Target, the secretion system C-terminal sorting domain-containing protein from Chryseobacterium: MKKIYFFCVALATATVMRAQTTIAQWNFNDGTTNPVIGSGTANVLGVTGAPSFVSGTPASGKAWRTSGFPAQGVGSGTAGFGFAVSTQGYTGISVSVDITGTNTGSRYFQMQYTINGSTWNNVGSVITIQSTSVSGWTSVNNTIPADANNDADFAVRLVSVFSPGNNTEYKAIGASSTYNSGGAMRVDNVSITGTPVSLAISDVKKLRPNFIKETFIKSDDISFRTSVKDVKIFNMNGQLVKKGSVNVNETLNISELPKGNYIVTGTISYKLVSQKILKD

Starting minibinder: MFTKKEEELEEKALKLLRQLKNGEISLKTFKKEAFAVIFAQPYGSFIPNVIDLLMKAIFYYEEQAEKAK

The predicted pose of the binder on its target:
Amino acid sequence: MKKIYFFCVALATATVMRAQTTIAQWNFNDGTTNPVIGSGTANVLGVTGAPSFVSGTPASGKAWRTSGFPAQGVGSGTAGFGFAVSTQGYTGISVSVDITGTNTGSRYFQMQYTINGSTWNNVGSVITIQSTSVSGWTSVNNTIPADANNDADFAVRLVSVFSPGNNTEYKAIGASSTYNSGGAMRVDNVSITGTPVSLAISDVKKLRPNFIKETFIKSDDISFRTSVKDVKIFNMNGQLVKKGSVNVNETLNISELPKGNYIVTGTISYKLVSQKILKD
Amino acid sequence: MFTKKEEELEEKALKLLRQLKNGEISLKTFKKEAFAVIFAQPYGSFIPNVIDLLMKAIFYYEEQAEKAK
């Protein structure tokens, strides 16, 4: 596997490779909740403590801290840190965050995401905080399901949860400590990444079937090789001049269109396809 | 000659996509220049997947602009 892919990479040195792009990033080092890359909003939820900025990872920087989590035995999955970031124009969404807390903070957190601002879905396993704020950090990385692609209402949160073993109460981070709502939690190095739709250049080298039978139109009809939904025709000025949908082997009449060049677009199996045609 | 011209137009398309993503040009300007790139090629000579990418970007950003109203 690795040796074979190494040879393929060497043979395709001119091929443009798509990389993940940072959509939004927080490092909190300026003592604010402003992202250092991109746009987005960071808010705490379900907590009574005032947020603050304290030593982060690396310790030369700052992290975002809050406290005043729910009382023991209540509010599992309601309190923590939230980040609202539009994923419009991106696919393959991933979220990473570093988290730590004091000995009496909750040992267990859950990452969740929403695509509509109201329904929250778990992503990844329950997070076990393995270190306190004086001993280290726990790194969390999750790939977000595809329903979060290209979504204006995307948000992610880390919320404290009950111990998975009995699911009735919080467990403290410190092995010899008792959970306390006054325990503090910190997050740092929050990144949301994705693959830009507009940078999918490697796909331009793939052959795809022509969806239009004849692109030099001598008649008044465009013939299609397959069913095409949401057919649109644009003139050279970019104006939409015709709409339709066609079943396989059907034609679209364009007798009202002047002679000239046009772009025909449509959707096949949820993928946009386009083709230049010439009407003579 | 079309191979060299096609490479120039492909690079222009990629530059336009980058400029739009980074906010360096307006959607109106991007759309105008994208259609100019698409129609600058002789019939049948343009790489179809570049057309797909430019049209996808137009549709995506027009939808975003409508939602912002």
């Amino acid at each position: 596997m690795k040796k074979i892919y190494f040879f393929c990479v060497a043979l395709a040195t001119a091929t443009v490779m798509r990389a993940q792009t940072t959509i939004a990033q927080w490092n909190f080092n300026d003592g604010t909740t402003n992202p250092v890359i991109g746009s987005g909003t960071a808010n705490v939820l379900g907590v009574t403590g005032a947020p603050s900025f304290v030593s982060g990872t690396p310790a030369s920087g700052k992290a975002w801290r809050t406290s005043g989590f729910p009382a023991q035995g209540v509010g599992s999955g309601t309190a923590g840190f939230g980040f609202a970031v539009s994923t419009q124009g991106y696919t393959g969404i991933s979220v990473s965050v570093d988290i730590t807390g004091t000995n009496t903070g909750s040992r267990y957190f859950q990452m969740q995401y929403t695509i509509n601002g109201s329904t929250w879905n778990n992503v990844g396993s329950v997070i076990t905080i393995q270190s306190t704020s004086v001993s280290g950090w726990t790194s969390v990385n999750n790939t977000i399901p595809a329903d979060a692609n290209n979504d204006a209402d995307f948000a992610v949160r880390l919320v404290s949860v009950f111990s998975p073993g009995n699911n009735t109460e919080y467990k403290a981070i410190g092995a010899s400590s008792t959970y306390n709502s006054g325990g503090a939690m910190r997050v740092d190095n929050v990144s949301i990444t994705g693959t830009p739709v507009s940078l999918a250049i490697s796909d331009v080298k793939k052959l795809r079937p022509n969806f239009i039978k004849e692109t030099f139109i001598k008649s008044d009809d465009i013939s299609f090789r397959t069913s095409v939904k949401d057919v649109k025709i644009f003139n050279m000025n970019g104006q939409l001049v015709k709409k339709g949908s066609v079943n396989v082997n059907e034609t679209l009449n364009i007798s009202e269109l002047p002679k000239g060049n046009y772009i025909v677009t449509g959707t096949i199996s949820y993928k946009l396809v386009s083709q230049k045609i010439l009407k003579d | 000659m079309f191979t060299k011209k096609e490479e120039e137009l492909e690079e222009k398309a990629l530059k336009l996509l980058r400029q739009l993503k980074n906010g360096e040009i307006s959607l109106k300007t991007f759309k105008k220049e994208a259609f100019a790139v698409i129609f600058a090629q002789p019939y049948g000579s343009f790489i179809p997947n570049v057309i797909d990418l430019l049209m996808k970007a137009i549709f995506y950003y027009e939808e975003q602009a409508e939602k912002a109203k």

Every structure and effect described here comes from a prediction model, and no binding has been measured.

## Mutant 1: L53N

Leu53, in the binder's helix 3, rests against target Ile201 and Val204. The mutant scores level with the starting design, which remains the parent sequence. Asn53 makes no stable contact and the binder shifts, suggesting that this hydrophobic contact is dispensable.

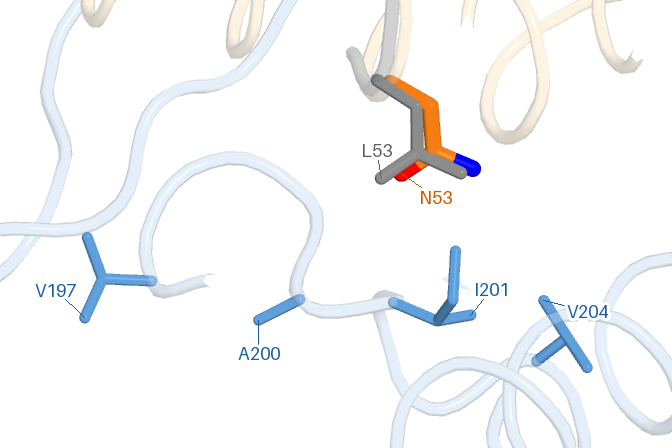
L53N near target Ile201 and Val204, with the old side chain gray, the new one orange and target residues blue. The close-ups each come from a single predicted structure, whose polar contacts are dashed; the text follows the consensus of the predictions, so the two can differ.

## Mutant 2: K21W/F59S

Binder Lys21 in helix 1 has no stable contact, while Phe59 in helix 3 lies against target Phe234, Thr265 and Leu272. The pair underperforms in silico and is dropped. The binder can no longer be placed reliably. Removing a ring from a largely hydrophobic patch is the likelier cause, but neither mutation is tested alone.

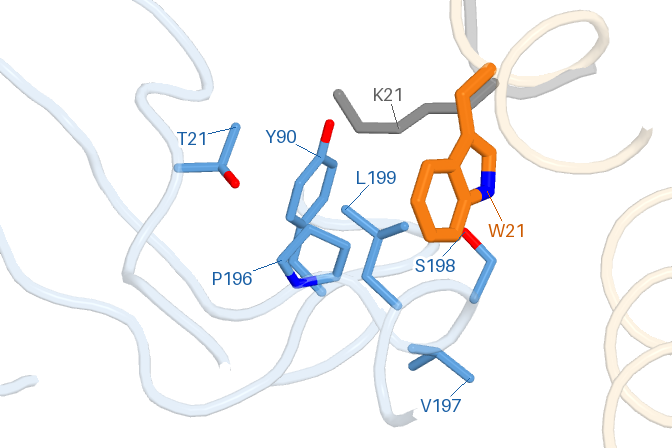
K21W laid onto the parent pose, near target Thr21, Tyr90 and Val197.

## Mutant 3: F46K/L53N

Binder loop residue Phe46 has no consistent partner, and Leu53 touches target Ile201 and Val204. This mutant comes out ahead in the prediction and becomes the parent sequence. Lys46 reaches target Leu207, Asn53 only grazes Ile201 and Ser202, and binder Phe2 and Glu10 pick up target Leu207 and Lys205, respectively. Since L53N alone is neutral, F46K probably drives the gain, alone or in concert with it.

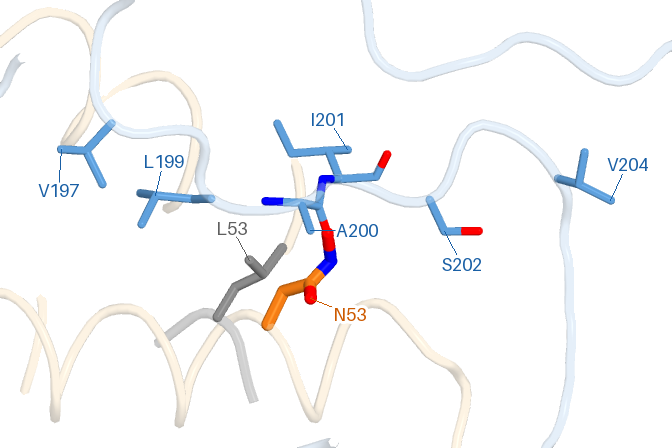
L53N beside target Ile201, Ser202 and Val204.

## Mutant 4: F39K/Y43S

Phe39, in binder helix 2, nestles among target Asn235, Met236, Asn261, Tyr262 and Ile263. Tyr43, in the following loop, contacts target Phe216, Lys276, Ile277 and Leu278 and hydrogen-bonds to Asn261. The mutant scores below the parent sequence and is set aside. Lys39 retains only Met236 and a backbone hydrogen bond to Lys276, and Ser43 only the bond to Asn261. Lost aromatic packing at either site could be responsible.

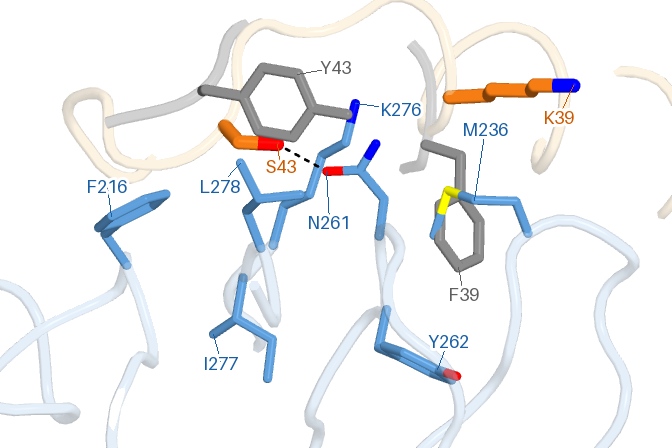
F39K/Y43S among target Phe216, Met236, Asn261 and Lys276.

## Mutant 5: F39R

Binder Phe39 now changes alone, in its niche by target Met236, Tyr262 and Ile263. Arginine comes out behind in the prediction, so phenylalanine stays. Arg39 touches Met236 and hydrogen-bonds to its backbone but misses the rest of the niche. A flexible, charged side chain apparently fills this site less well than a ring.

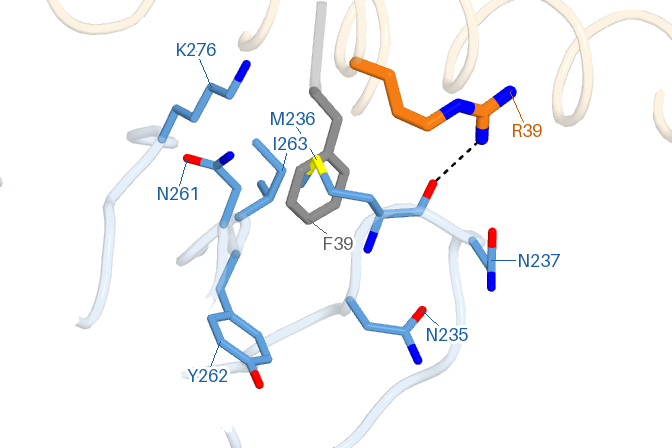
F39R with target Met236, Asn261, Tyr262 and Ile263.

## Mutant 6: L14V/R18K

In binder helix 1, Leu14 brushes target Ile201 and Arg18 has no lasting contact. The pair outperforms the parent sequence in silico, and both mutations are carried forward. Val14 lightly touches target Val204, Lys18 remains without a partner, and binder Tyr60 leaves target Val197 as the pose moves. These contacts do not explain the gain.

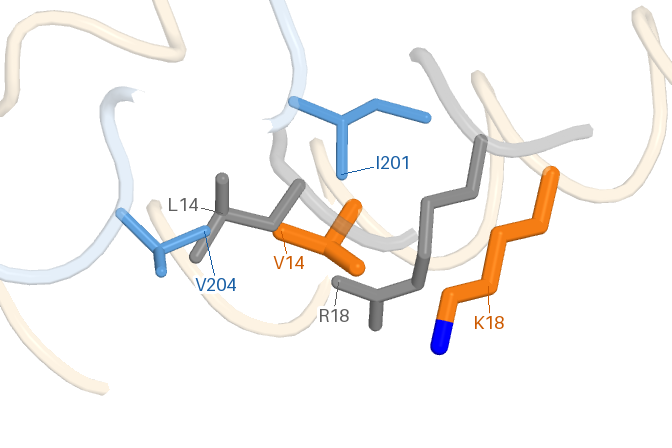
L14V/R18K near target Ile201 and Val204.

## Mutant 7: F35Y

Phe35, in binder helix 2, sits against target Phe234 and Gly238. With tyrosine here, the design scores below the parent sequence and is not kept. Tyr35 holds Gly238 but loses Phe234. Accommodating the hydroxyl may pull the ring away from its aromatic partner.

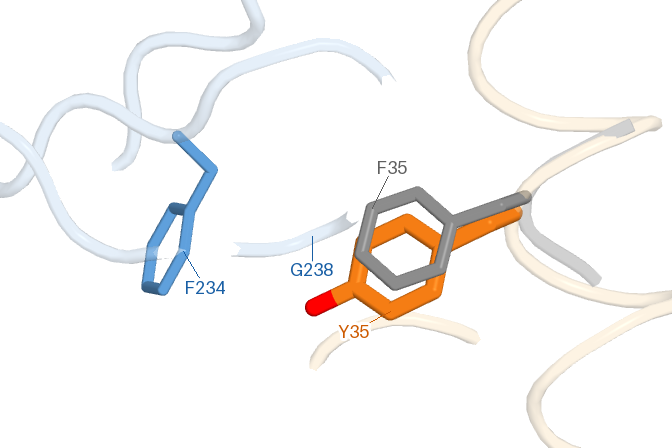
F35Y by target Phe234 and Gly238, with the old binder laid onto the new pose.

## Mutant 8: M55Q

From binder helix 3, Met55 contacts target Phe234, Thr265 and Leu272. The prediction puts this mutant far behind, and methionine is retained. Gln55 keeps Thr265 and Leu272 but not Phe234, while binder Asp52 loses target Val273 and its hydrogen bond to the Ser274 backbone. A polar amide probably suits this hydrophobic patch poorly, and the disturbance seems to extend along the helix.

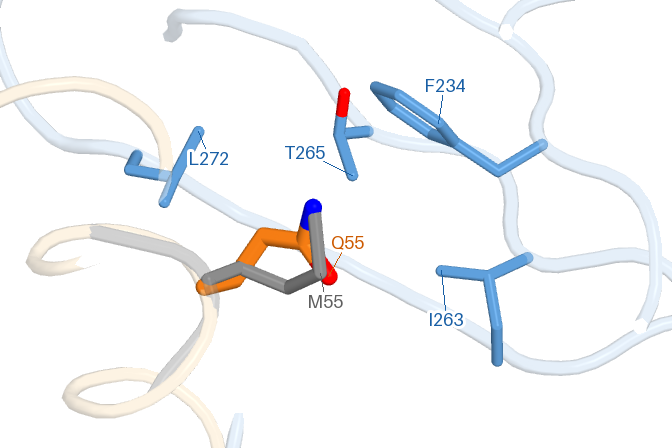
M55Q by target Phe234, Thr265 and Leu272, with the old binder overlaid on the new pose.

## Mutant 9: Q41D

Binder loop residue Gln41 lies against target Lys276 and also bonds to it through a backbone hydrogen bond. The mutant underperforms by a wide margin in silico and is discarded. Asp41 preserves the hydrogen bond but not the packing, and binder Tyr43 loses target Phe216. Despite the opposite charges, no salt bridge to Lys276 appears. Glutamine's extra length or neutrality may help seat the loop.

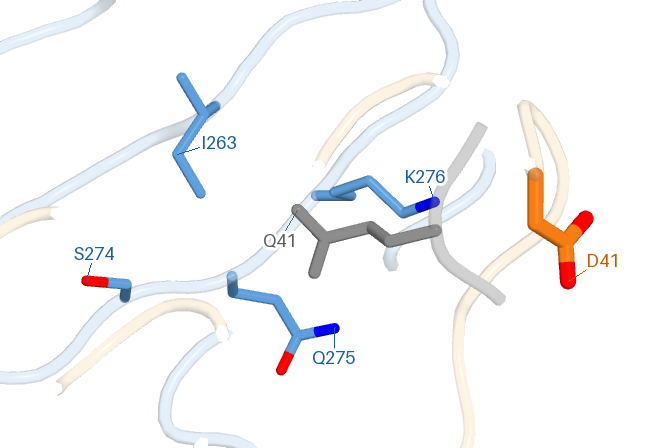
Q41D near target Ser274, Gln275 and Lys276.

## Mutant 10: I51Y

Ile51, in binder helix 3, makes only glancing contact with target Ser274. The tyrosine mutant scores above the parent sequence and replaces it. Tyr51 touches Ser274 just as lightly, but the binder shifts, bringing its Pro48 against target Arg208 and its Phe2 off target Leu207. The benefit may therefore be indirect.

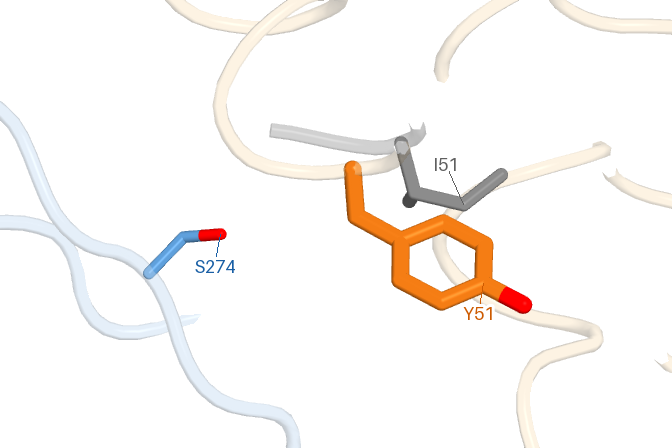
I51Y beside target Ser274, with the old binder superimposed on the new pose.

## Mutant 11: P48Q

Pro48, early in binder helix 3, leans on target Arg208. Glutamine here scores far below the parent sequence, so proline stays. Gln48 still meets Arg208 and adds a hydrogen bond to target Asn210. However, binder Phe39 and Tyr43 lose their hydrogen bonds to target Lys276 and Asn261, and Gln41 loses its packing against Lys276. Proline's rigidity plausibly helps position the preceding loop.

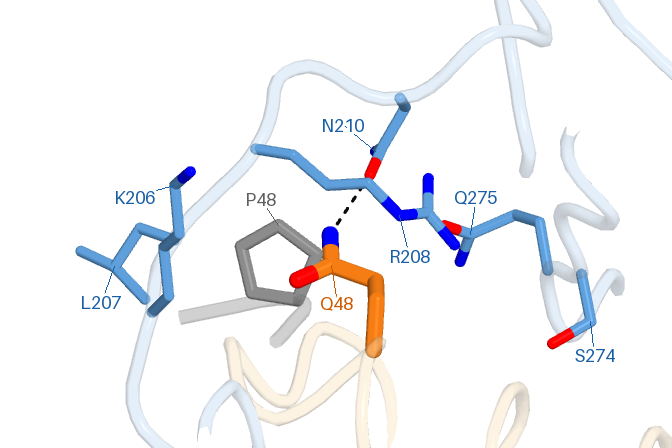
P48Q with target Leu207, Arg208 and Asn210.

## Mutant 12: E7V/V14A

Neither Glu7 nor Val14 of binder helix 1 has a stable target contact in the current pose. The prediction is essentially a tie, leaving the parent sequence unchanged. Val7 skims target Leu199 and Ala14 finds no partner, consistent with both positions being peripheral.

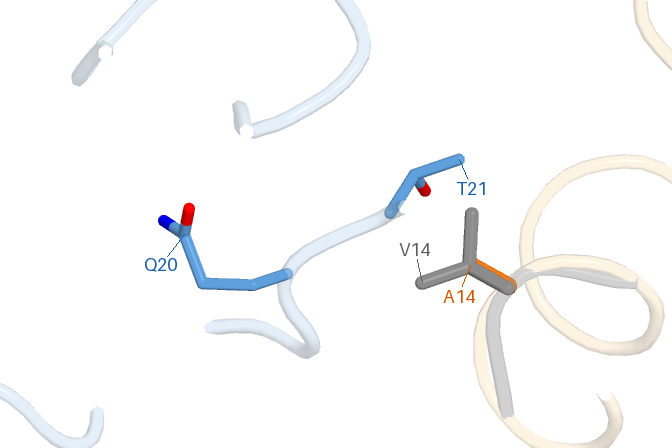
V14A near target Gln20 and Thr21, with the old binder laid onto the new pose.

## Mutant 13: D52W/N53W

Asp52, in binder helix 3, forms a salt bridge with target Arg208, touches Val273 and hydrogen-bonds to the side chain and backbone of Ser274. Its neighbor Asn53 just grazes target Ile201. The double mutant comes out far behind in the prediction and is rejected. No reliable pose emerges. Losing the polar network of Asp52 is a likely cause, though the bulk of either tryptophan could contribute.

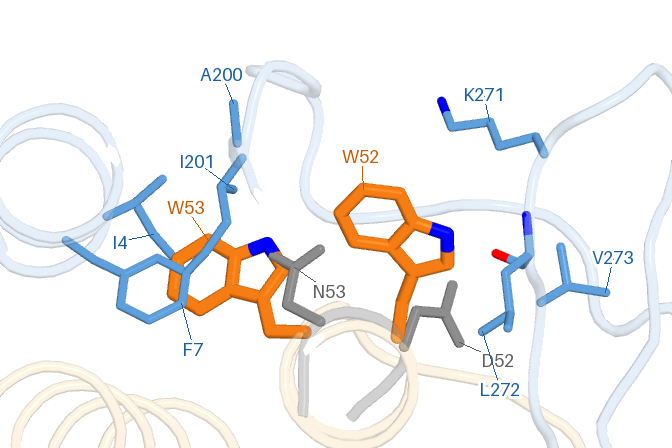
D52W/N53W laid onto the parent pose, near target Ile201, Leu272 and Val273.

## Mutant 14: G44Q

Gly44, in the binder loop, lightly contacts target Asn210. In silico the mutant underperforms, and glycine is kept. Gln44 still only brushes Asn210. Binder Ser45 gains a backbone hydrogen bond to that residue and Lys46 meets target Leu207, but Pro48 leaves target Arg208. Glycine may permit a loop shape that glutamine disfavors.

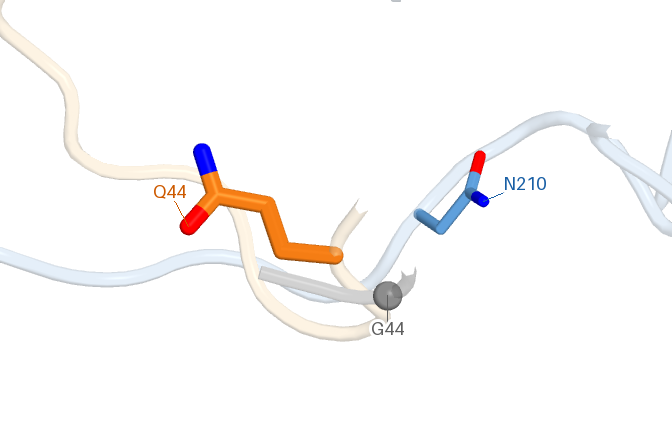
G44Q next to target Asn210.

## Mutant 15: E10Y/L17W

In binder helix 1, Glu10 has no persistent contact and Leu17 scarcely reaches target Ile201. The mutant scores on a par with the parent sequence and is not adopted. Tyr10 settles against target Cys8 and Ile201, and Trp17 against Leu199. Extra packing on this flank seems to add little.

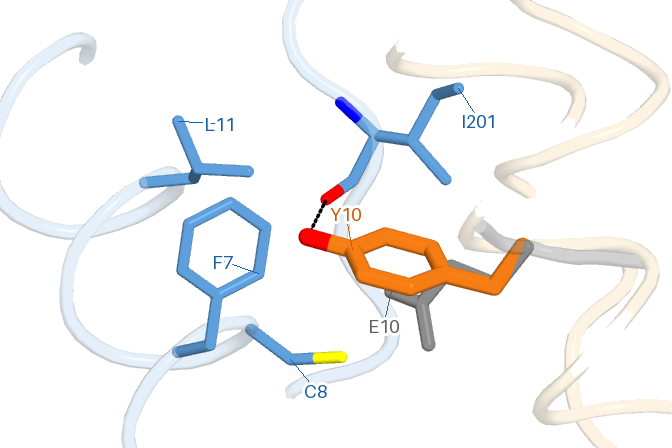
E10Y by target Cys8 and Ile201, with the old binder overlaid on the new pose.

## Final design and what the predictions favor

The best design carries L14V/R18K/F46K/I51Y/L53N and scores far above the start, with a confidently predicted interface.

Final sequence: MFTKKEEELEEKAVKLLKQLKNGEISLKTFKKEAFAVIFAQPYGSKIPNVYDNLMKAIFYYEEQAEKAK

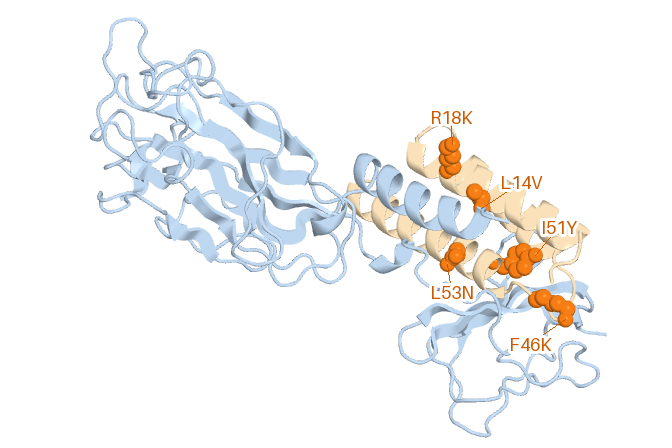
The final complex, with the target pale blue, the binder pale orange and side chains that differ from the start as orange spheres.

The predictions favor a hydrophobic face on binder helices 2 and 3, laid across the target's strands. Phe35, Met55 and Phe59 gather around target Phe234, while Ile38 and Phe39 cover Ile263. Single mutations support phenylalanine at 35 and 39 and methionine at 55 over the more polar replacements tried. The case for aromatic rings at 43 and 59, and for a small acidic residue at 52 facing target Arg208 and Ser274, rests on contacts and double mutants.

Between these helices, the model prefers Gln41 against target Lys276, glycine at 44 and proline at 48. Its gains come from positions with little direct contact: Lys46 with Asn53, Val14 with Lys18, and Tyr51. Helix 1 tolerates several substitutions, but added aromatic contacts there bring no computed advantage. Above all, the predictions argue against putting polar or charged groups into the hydrophobic face, or giving up the loop's glycine or the nearby proline, even when a new hydrogen bond results.